# Designing an antibody against a heavy metal-binding domain-containing protein

A glutamate places a negative charge between isoleucines and threonines in one strand of the target, a heavy metal-binding domain-containing protein from Pseudomonadota. The site spans this strand, others rich in tyrosine, a helix and a loop.

Target sequence: MNIITADTLPNNMRIKEIHGIIETTYPIEISKKGFIRGLVERNKNEHQEAYDNFVNSAKELGNGNTIYGVKISTAIGSFSNGTYLYITYYGTIATTEIIE

Starting antibody Fv: VH: EVQLLESGGGLVQPGGSLRLSCAASGFTFSDHPMNWVRQAPGKGLEWVSSIRAIGGSTYYADSVKGRFTISRDNSKNTLYLQMNSLRAEDTAVYYCAGMIFEGPGWVWGQGTTVTVSS VL: DIQMTQSPSSLSASVGDRVTITCRSSQRVYNQLNWYQQKPGKAPKLLIFVAKNLQSGVPSRFRGSGSETDFTLTISGLQPEDSATYYCQQPYFLLLTFGGGTKVEIK

Modelled complex:
Amino acid sequence: MNIITADTLPNNMRIKEIHGIIETTYPIEISKKGFIRGLVERNKNEHQEAYDNFVNSAKELGNGNTIYGVKISTAIGSFSNGTYLYITYYGTIATTEIIE
Amino acid sequence: EVQLLESGGGLVQPGGSLRLSCAASGFTFSDHPMNWVRQAPGKGLEWVSSIRAIGGSTYYADSVKGRFTISRDNSKNTLYLQMNSLRAEDTAVYYCAGMIFEGPGWVWGQGTTVTVSS
Amino acid sequence: DIQMTQSPSSLSASVGDRVTITCRSSQRVYNQLNWYQQKPGKAPKLLIFVAKNLQSGVPSRFRGSGSETDFTLTISGLQPEDSATYYCQQPYFLLLTFGGGTKVEIK
């Protein structure tokens, strides 16, 4: 799976088919406890988890070999039972081929 | 306050077609991914299909791919499931559901019953 | 597709008992796991999201735990109204899946 943030492909690649937008939103719990306790209680690799969610979802679909124009957006939601950081990855999933 | 109301279920013969609707209210429908989930009599929950908010991408379980089409009309706050080439194993209660508010959990409708028999 | 395996498929317990339901995913889902309660003739109701977080209005006797692939729903001090079928669900992949369910009956 090729993951590319650029909006265009390298000259040695071409788009065979565009399958549309893929997006995933991954919630990360932010504790209401004190700053130090919150850090101890949180998963150190939470941003990697959000990225893995995006890539693994694309692989599960199996309809493309490339995601290009990848972007990241974040939002915070505060609720009665906690505060959450939402991390959204999105991009264009496509089938590409190398031009030799 | 948040309400999801399914309709369009009924009795149909194998090979027939039905269109299910889910009327949504109490939230900004266009902002939310929506899902269809079914439950055969005496069986567990089975995810059927999803439609995303961004770009309108659609996903299907293998058991329905090519036969069912999920769609939405955001101007009418309505989710649809077009079911073609129906089989006996499609007999179930069909729920619409989605992540509407706090957290990644779903709010569910009451369901509509589809019966496929000769 | 990712598979979600629940155990046991059914159990019978007395009021006041502690019951434990397990859910195992065939692939890593980190902490992305929901638990639902369903009573006969009703739609499922969300109990727990993101493995351990109680939905608003859910009694504190319900507790979720686990991560990665192995998850547990615990009911401490079982009540008559807890007689239901419980489902886990992974919302991690775009192709969503539910566990097979665990029917909890009161003796």

All structures and binding outcomes here are computed predictions, with nothing measured in an experiment. Numbering is sequential along each chain.

At the start, heavy-chain R52 forms a salt bridge with target E23, while CDR-L3 lies against the target helix from N53 to L61. Each step mutates the working design, the best so far, and is compared with it.

1. What happens when heavy-chain Y59->F in CDR-H2 joins light-chain L54->Y in CDR-L2? Predicted affinity falls. The phenylalanine lacks the hydroxyl but still rests on target L61. The new tyrosine makes a backbone hydrogen bond to target N81, which leucine only grazed. These contacts do not explain the loss, and the starting design stays.

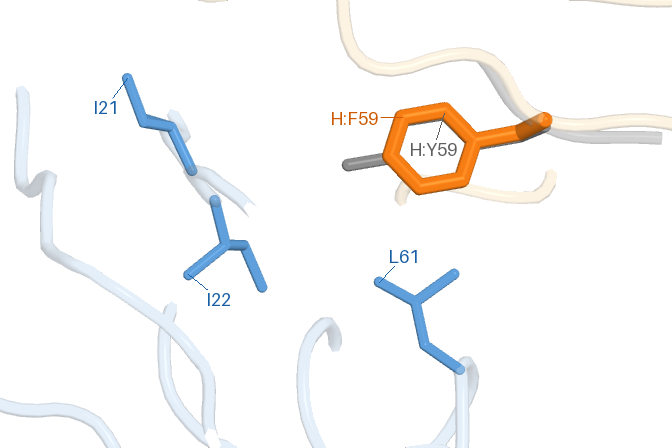
Heavy-chain Y59->F is shown with target I21, I22 and L61, with the old side chain gray, the new one orange and the target blue. Throughout, dashed lines are the polar contacts of just the one model drawn; only those that persist from model to model count as bonds in the text.

2. How do light-chain N53->S in CDR-L2 and P91->A in CDR-L3 fare? The predicted effect is positive, and both are kept. Asparagine hardly reached target E29 and Y84, whereas serine hydrogen-bonds to both, suggesting that a compact hydroxyl fits here. Light-chain position 91 has no steady contact before or after, but could affect loop shape, so the credit cannot be divided.

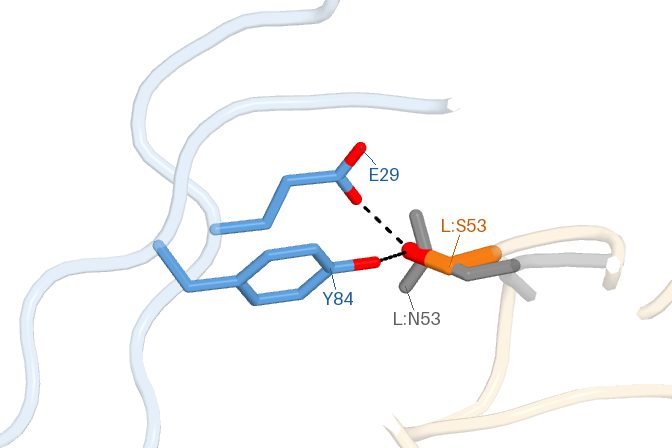
Light-chain N53->S is shown with target E29 and Y84.

3. What follows from light-chain Y30->L and Q32->F in CDR-L1? Predicted affinity falls steeply, and both are dropped. The tyrosine lay against target E49 and hydrogen-bonded to D52, while the glutamine met target Y26 and P27 and bonded to the P27 backbone. Neither new side chain can form hydrogen bonds, but the modelled complex is too uncertain to show their contacts.

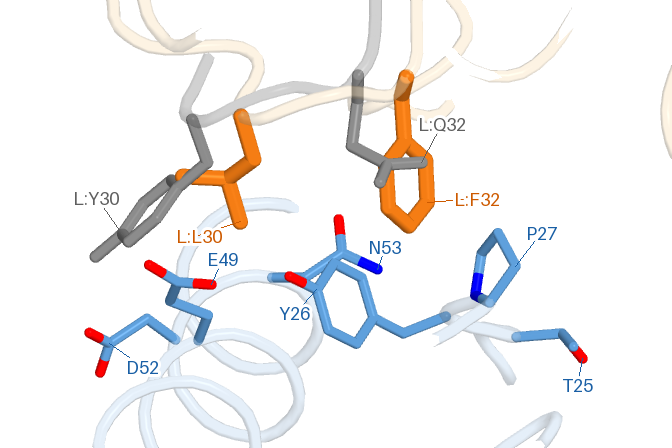
Light-chain Y30->L and Q32->F appear with target Y26, P27, E49 and D52.

4. What does heavy-chain A53->S do in CDR-H2? Its predicted effect is negative, so alanine stays. Serine turns a faint contact with target E23 into backbone and side-chain hydrogen bonds, but heavy-chain R52 loses its packing and salt bridge there. The added hydroxyl may disturb how the loop sits around the glutamate.

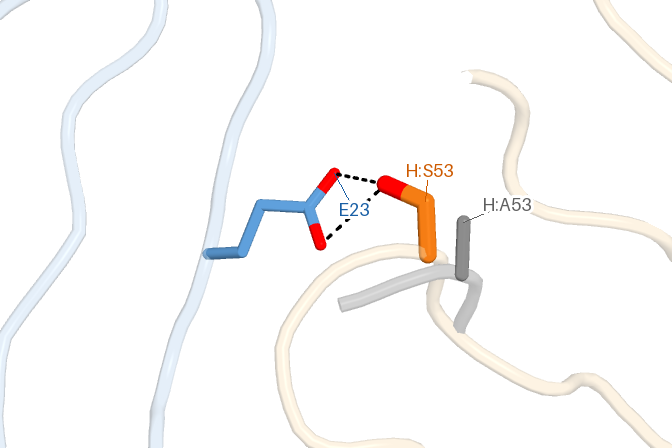
Heavy-chain A53->S is shown with target E23.

5. How does the design respond to heavy-chain Y59->R with light-chain L54->A? The predicted effect is strongly negative, and neither is kept. Tyrosine covered target L61, and the leucine backbone bonded to target N81. Charged arginine may suit the hydrophobic L61 poorly, but no reliable structure emerges, and either mutation could be responsible.

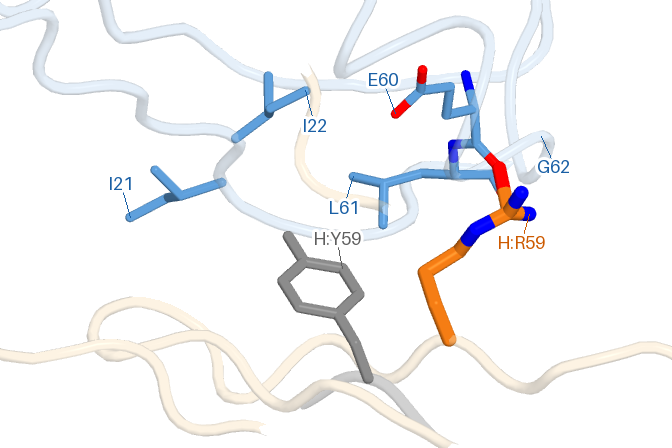
Heavy-chain Y59->R appears with target I21, I22, E60 and L61.

6. What comes of heavy-chain R52->N in CDR-H2? Predicted affinity falls sharply, so arginine stays. Asparagine offers target E23 a hydrogen bond in place of packing and a salt bridge, and heavy-chain I54 loses its hold on target I21 and E23. A short, neutral amide apparently cannot replace arginine's reach and charge.

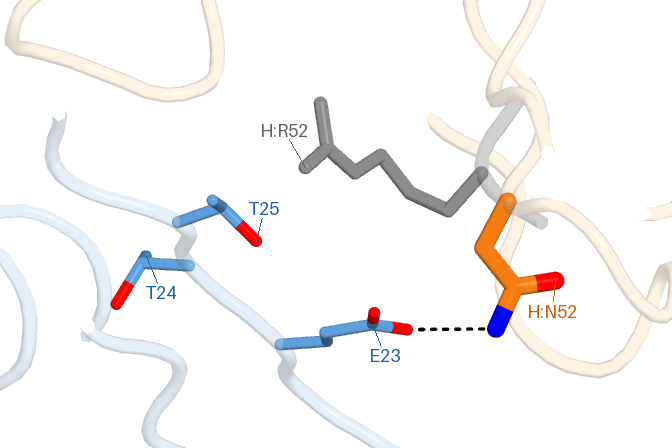
Heavy-chain R52->N is shown with target E23, T24 and T25.

7. What if light-chain S53->N is paired with light-chain L54->Y? Predicted affinity falls, and the pair is discarded. Asparagine packs against and hydrogen-bonds to target Y84 but lacks serine's bond to target E29. Tyrosine preserves the backbone bond to target N81. Losing E29 may matter, though light-chain Q32 and S56 also lose hydrogen bonds.

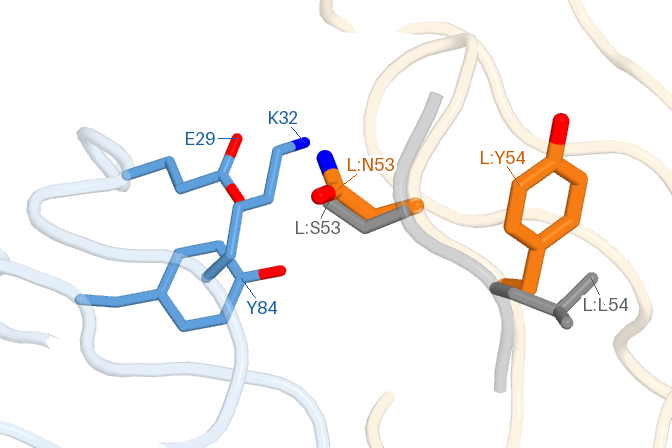
Light-chain S53->N and L54->Y appear with target E29, K32 and Y84.

8. How do light-chain Y30->F and the light-chain framework mutation F49->H perform? Their predicted effect is strongly negative, and neither carries forward. Phenylalanine stays against target E49 but cannot bond to target D52. Histidine keeps the framework contact with target P27 and loses that with Y84, perhaps because a smaller, more polar ring covers this patch poorly. The two effects are not separated.

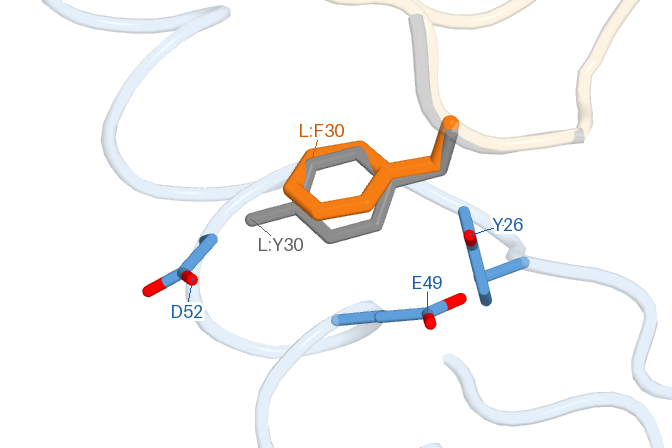
Light-chain Y30->F is shown with target Y26, E49 and D52.

9. What does light-chain Y30->K do alone? Predicted affinity rises, and lysine enters the working design. It gives up tyrosine's contacts with target E49 and D52 and merely brushes target Y26, so direct contacts do not explain the gain. Its positive charge may favor this acidic surface from a distance.

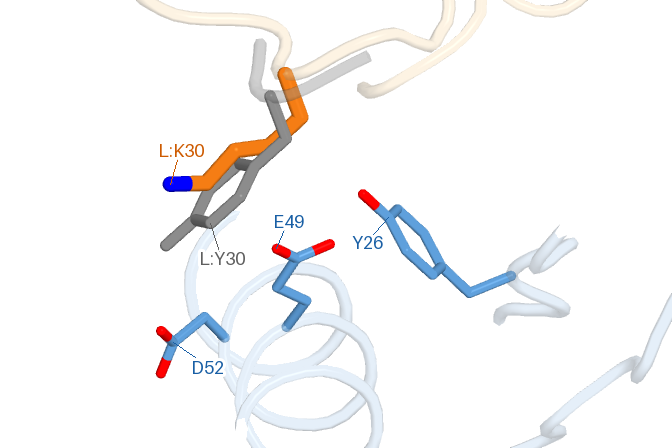
Light-chain Y30->K is shown with target Y26, E49 and D52.

10. What results from light-chain Q27->R in CDR-L1 and S56->P in CDR-L2? The predicted effect is positive, and both carry forward. Arginine, like glutamine, only skims target E60, although its charge is complementary. Proline trades a hydrogen bond to target S80 for packing against N81 and may stiffen its own loop. Heavy-chain M99 also settles onto target T25 and P27. Either mutation could drive the gain.

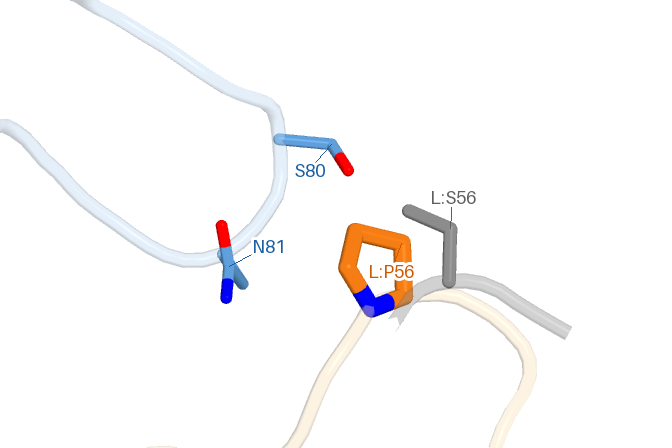
Light-chain S56->P appears with target S80 and N81.

11. What happens with light-chain K30->Y and P56->S, which restore starting residues? Predicted affinity falls, so lysine and proline remain. Tyrosine returns to target E49, and serine regains its bond to target S80 in place of proline's contact with N81. These restored contacts apparently do not make up for the lost charge, the lost proline, or both.

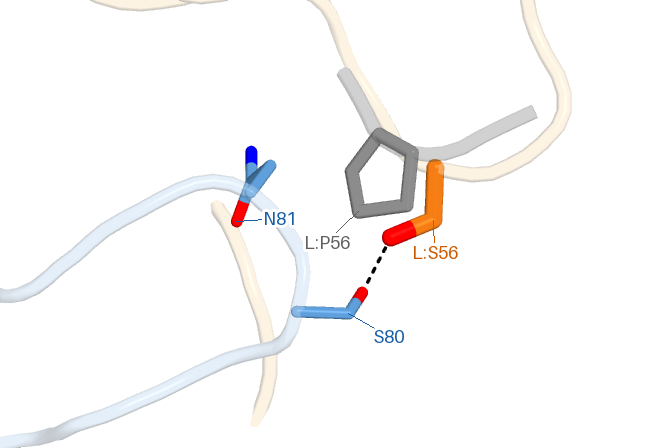
Light-chain P56->S appears with target S80 and N81.

12. How does heavy-chain R52->N fare in the present working design? Predicted affinity again falls a long way, and arginine is retained. Its salt bridge, packing and bond to the backbone of target E23 give way to glancing contacts with target I21 and E23. Heavy-chain A53 and I54 also lose their backbone bonds to E23, suggesting that arginine holds this loop in place.

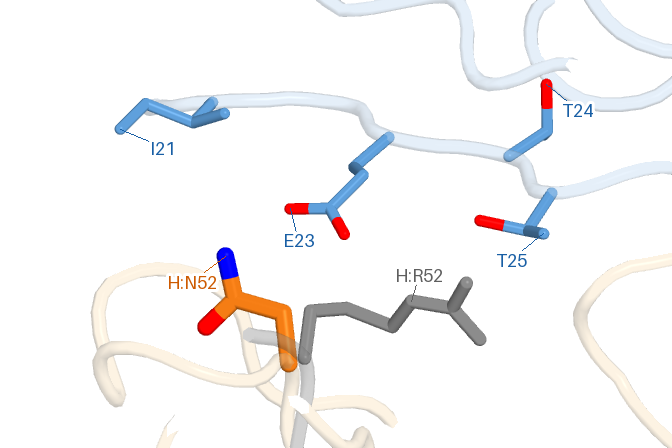
Heavy-chain R52->N is shown with target I21, E23, T24 and T25.

13. What does heavy-chain A53->S do in this background? The predicted effect is negative, and alanine stays. Its backbone already bonds to target E23, and serine adds a side-chain bond while heavy-chain P104 loses contact with target F79. The salt bridge survives this time, so a subtler shift or the cost of burying a hydroxyl may better explain both serine results.

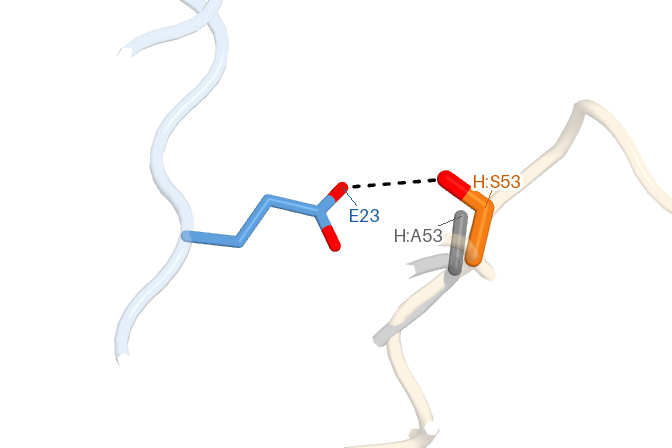
Heavy-chain A53->S is shown with target E23.

14. What about light-chain S53->N by itself? Predicted affinity falls, so serine is retained. Its hydrogen bond to target E29 disappears, leaving asparagine at the fringe of target E29, K32 and Y84. This step isolates serine's advantage, which plausibly comes from the E29 bond.

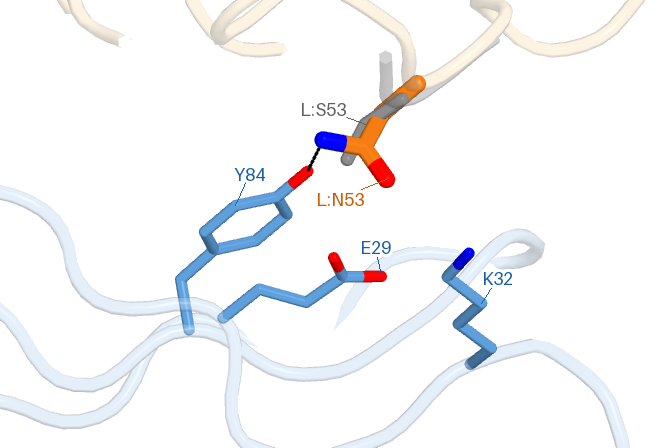
Light-chain S53->N appears with target E29, K32 and Y84.

15. How does heavy-chain I100->V in CDR-H3 affect the design? Predicted affinity is essentially unchanged, and isoleucine stays. Isoleucine grazes target Y86, and valine grazes target F79 and Y86. Removing one carbon probably matters little at such a loose contact.

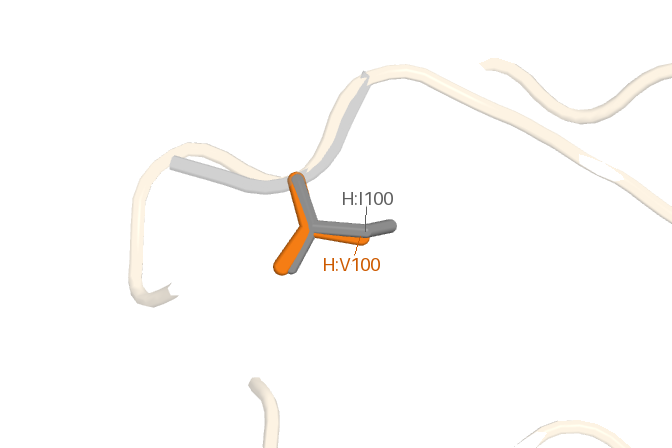
Heavy-chain I100->V is shown with no target residue close enough to be drawn.

16. What follows from light-chain F49->Y in the framework and L94->F in CDR-L3? The predicted effect is strongly negative, and both are dropped. Tyrosine replaces packing against target P27 and Y84 with hydrogen bonds to N81 and Y84. Phenylalanine meets target I22, T24, S57 and L61 as leucine did, but heavy-chain A53 and I54 lose their backbone bonds to target E23. Lost packing or added bulk could be responsible.

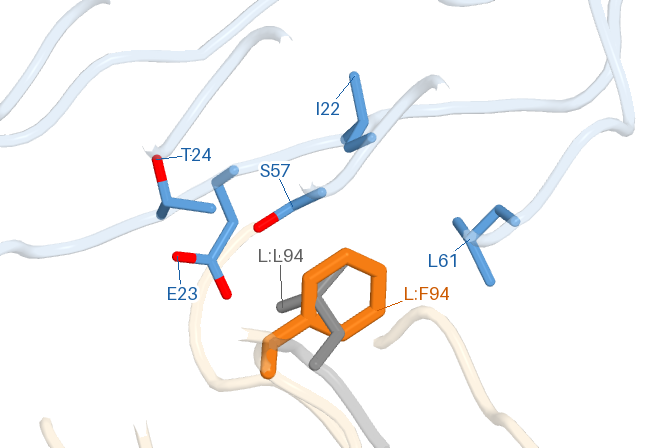
Light-chain L94->F appears with target I22, E23, T24, S57 and L61.

17. What do heavy-chain I54->V in CDR-H2 and F101->L in CDR-H3 do together? Predicted affinity falls, and neither is kept. Valine stays on target E23 but exchanges Y90 for I21, while leucine keeps target Y86 and loses T25. The heavy-chain R52 salt bridge also disappears. The smaller side chains may span the strands less well, though neither is tested alone.

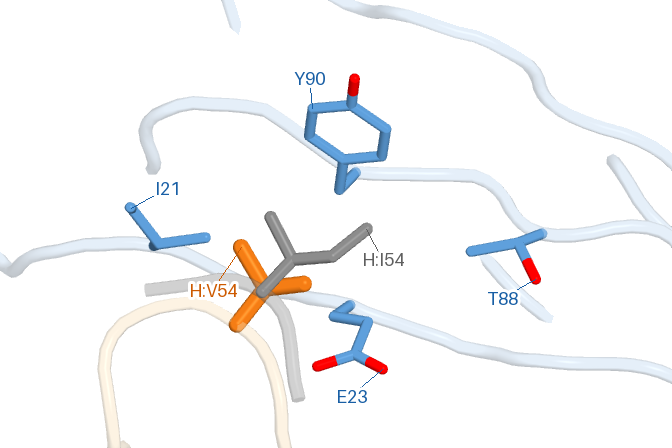
Heavy-chain I54->V is shown with target I21, E23, T88 and Y90.

The best design is the one from step 10, with predicted binding far better than at the start. It carries light-chain Q27->R, Y30->K, N53->S, S56->P and P91->A.

Final sequence: VH: EVQLLESGGGLVQPGGSLRLSCAASGFTFSDHPMNWVRQAPGKGLEWVSSIRAIGGSTYYADSVKGRFTISRDNSKNTLYLQMNSLRAEDTAVYYCAGMIFEGPGWVWGQGTTVTVSS VL: DIQMTQSPSSLSASVGDRVTITCRSSRRVKNQLNWYQQKPGKAPKLLIFVAKSLQPGVPSRFRGSGSETDFTLTISGLQPEDSATYYCQQAYFLLLTFGGGTKVEIK

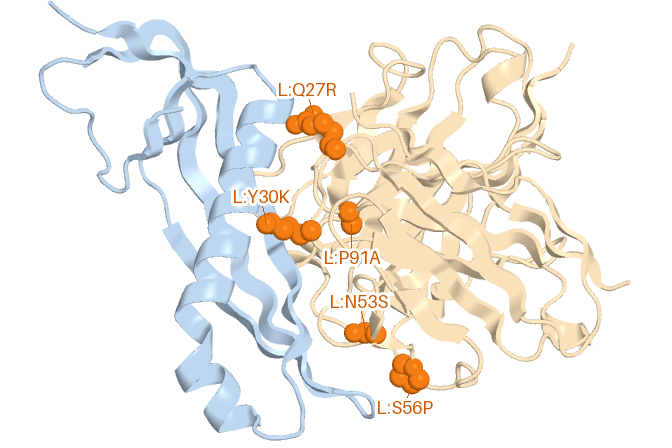
The final complex shows the target in pale blue, the binder in pale orange and the side chains that differ from the start as orange spheres.

The predictions favor a long, positive side chain facing target E23: heavy-chain R52, supported by the backbones of heavy-chain A53 and I54. They also favor hydrophobic cover, with heavy-chain M99 and F101 over target T25 and Y86, heavy-chain Y59 on target L61, and light-chain F49 on target P27 and Y84. Light-chain Y92 and F93 lay aromatic rings along the helix, and light-chain L94 sits between helix and strand.

Around this core, the favored light chain has polar Q32 bonding to the target P27 backbone, a small hydroxyl at position 53 for target E29, and lysine at position 30 near the acidic helix. Light-chain R27, P56 and A91 are supported only as members of pairs.

The predictions argue against asparagine at heavy-chain 52 or light-chain 53, and against serine at heavy-chain 53. Paired mutations also suggest caution with a more polar ring at light-chain 49, more bulk at light-chain 94, or smaller residues at heavy-chain 54 and 101. An added hydrogen bond does not by itself ensure higher predicted affinity.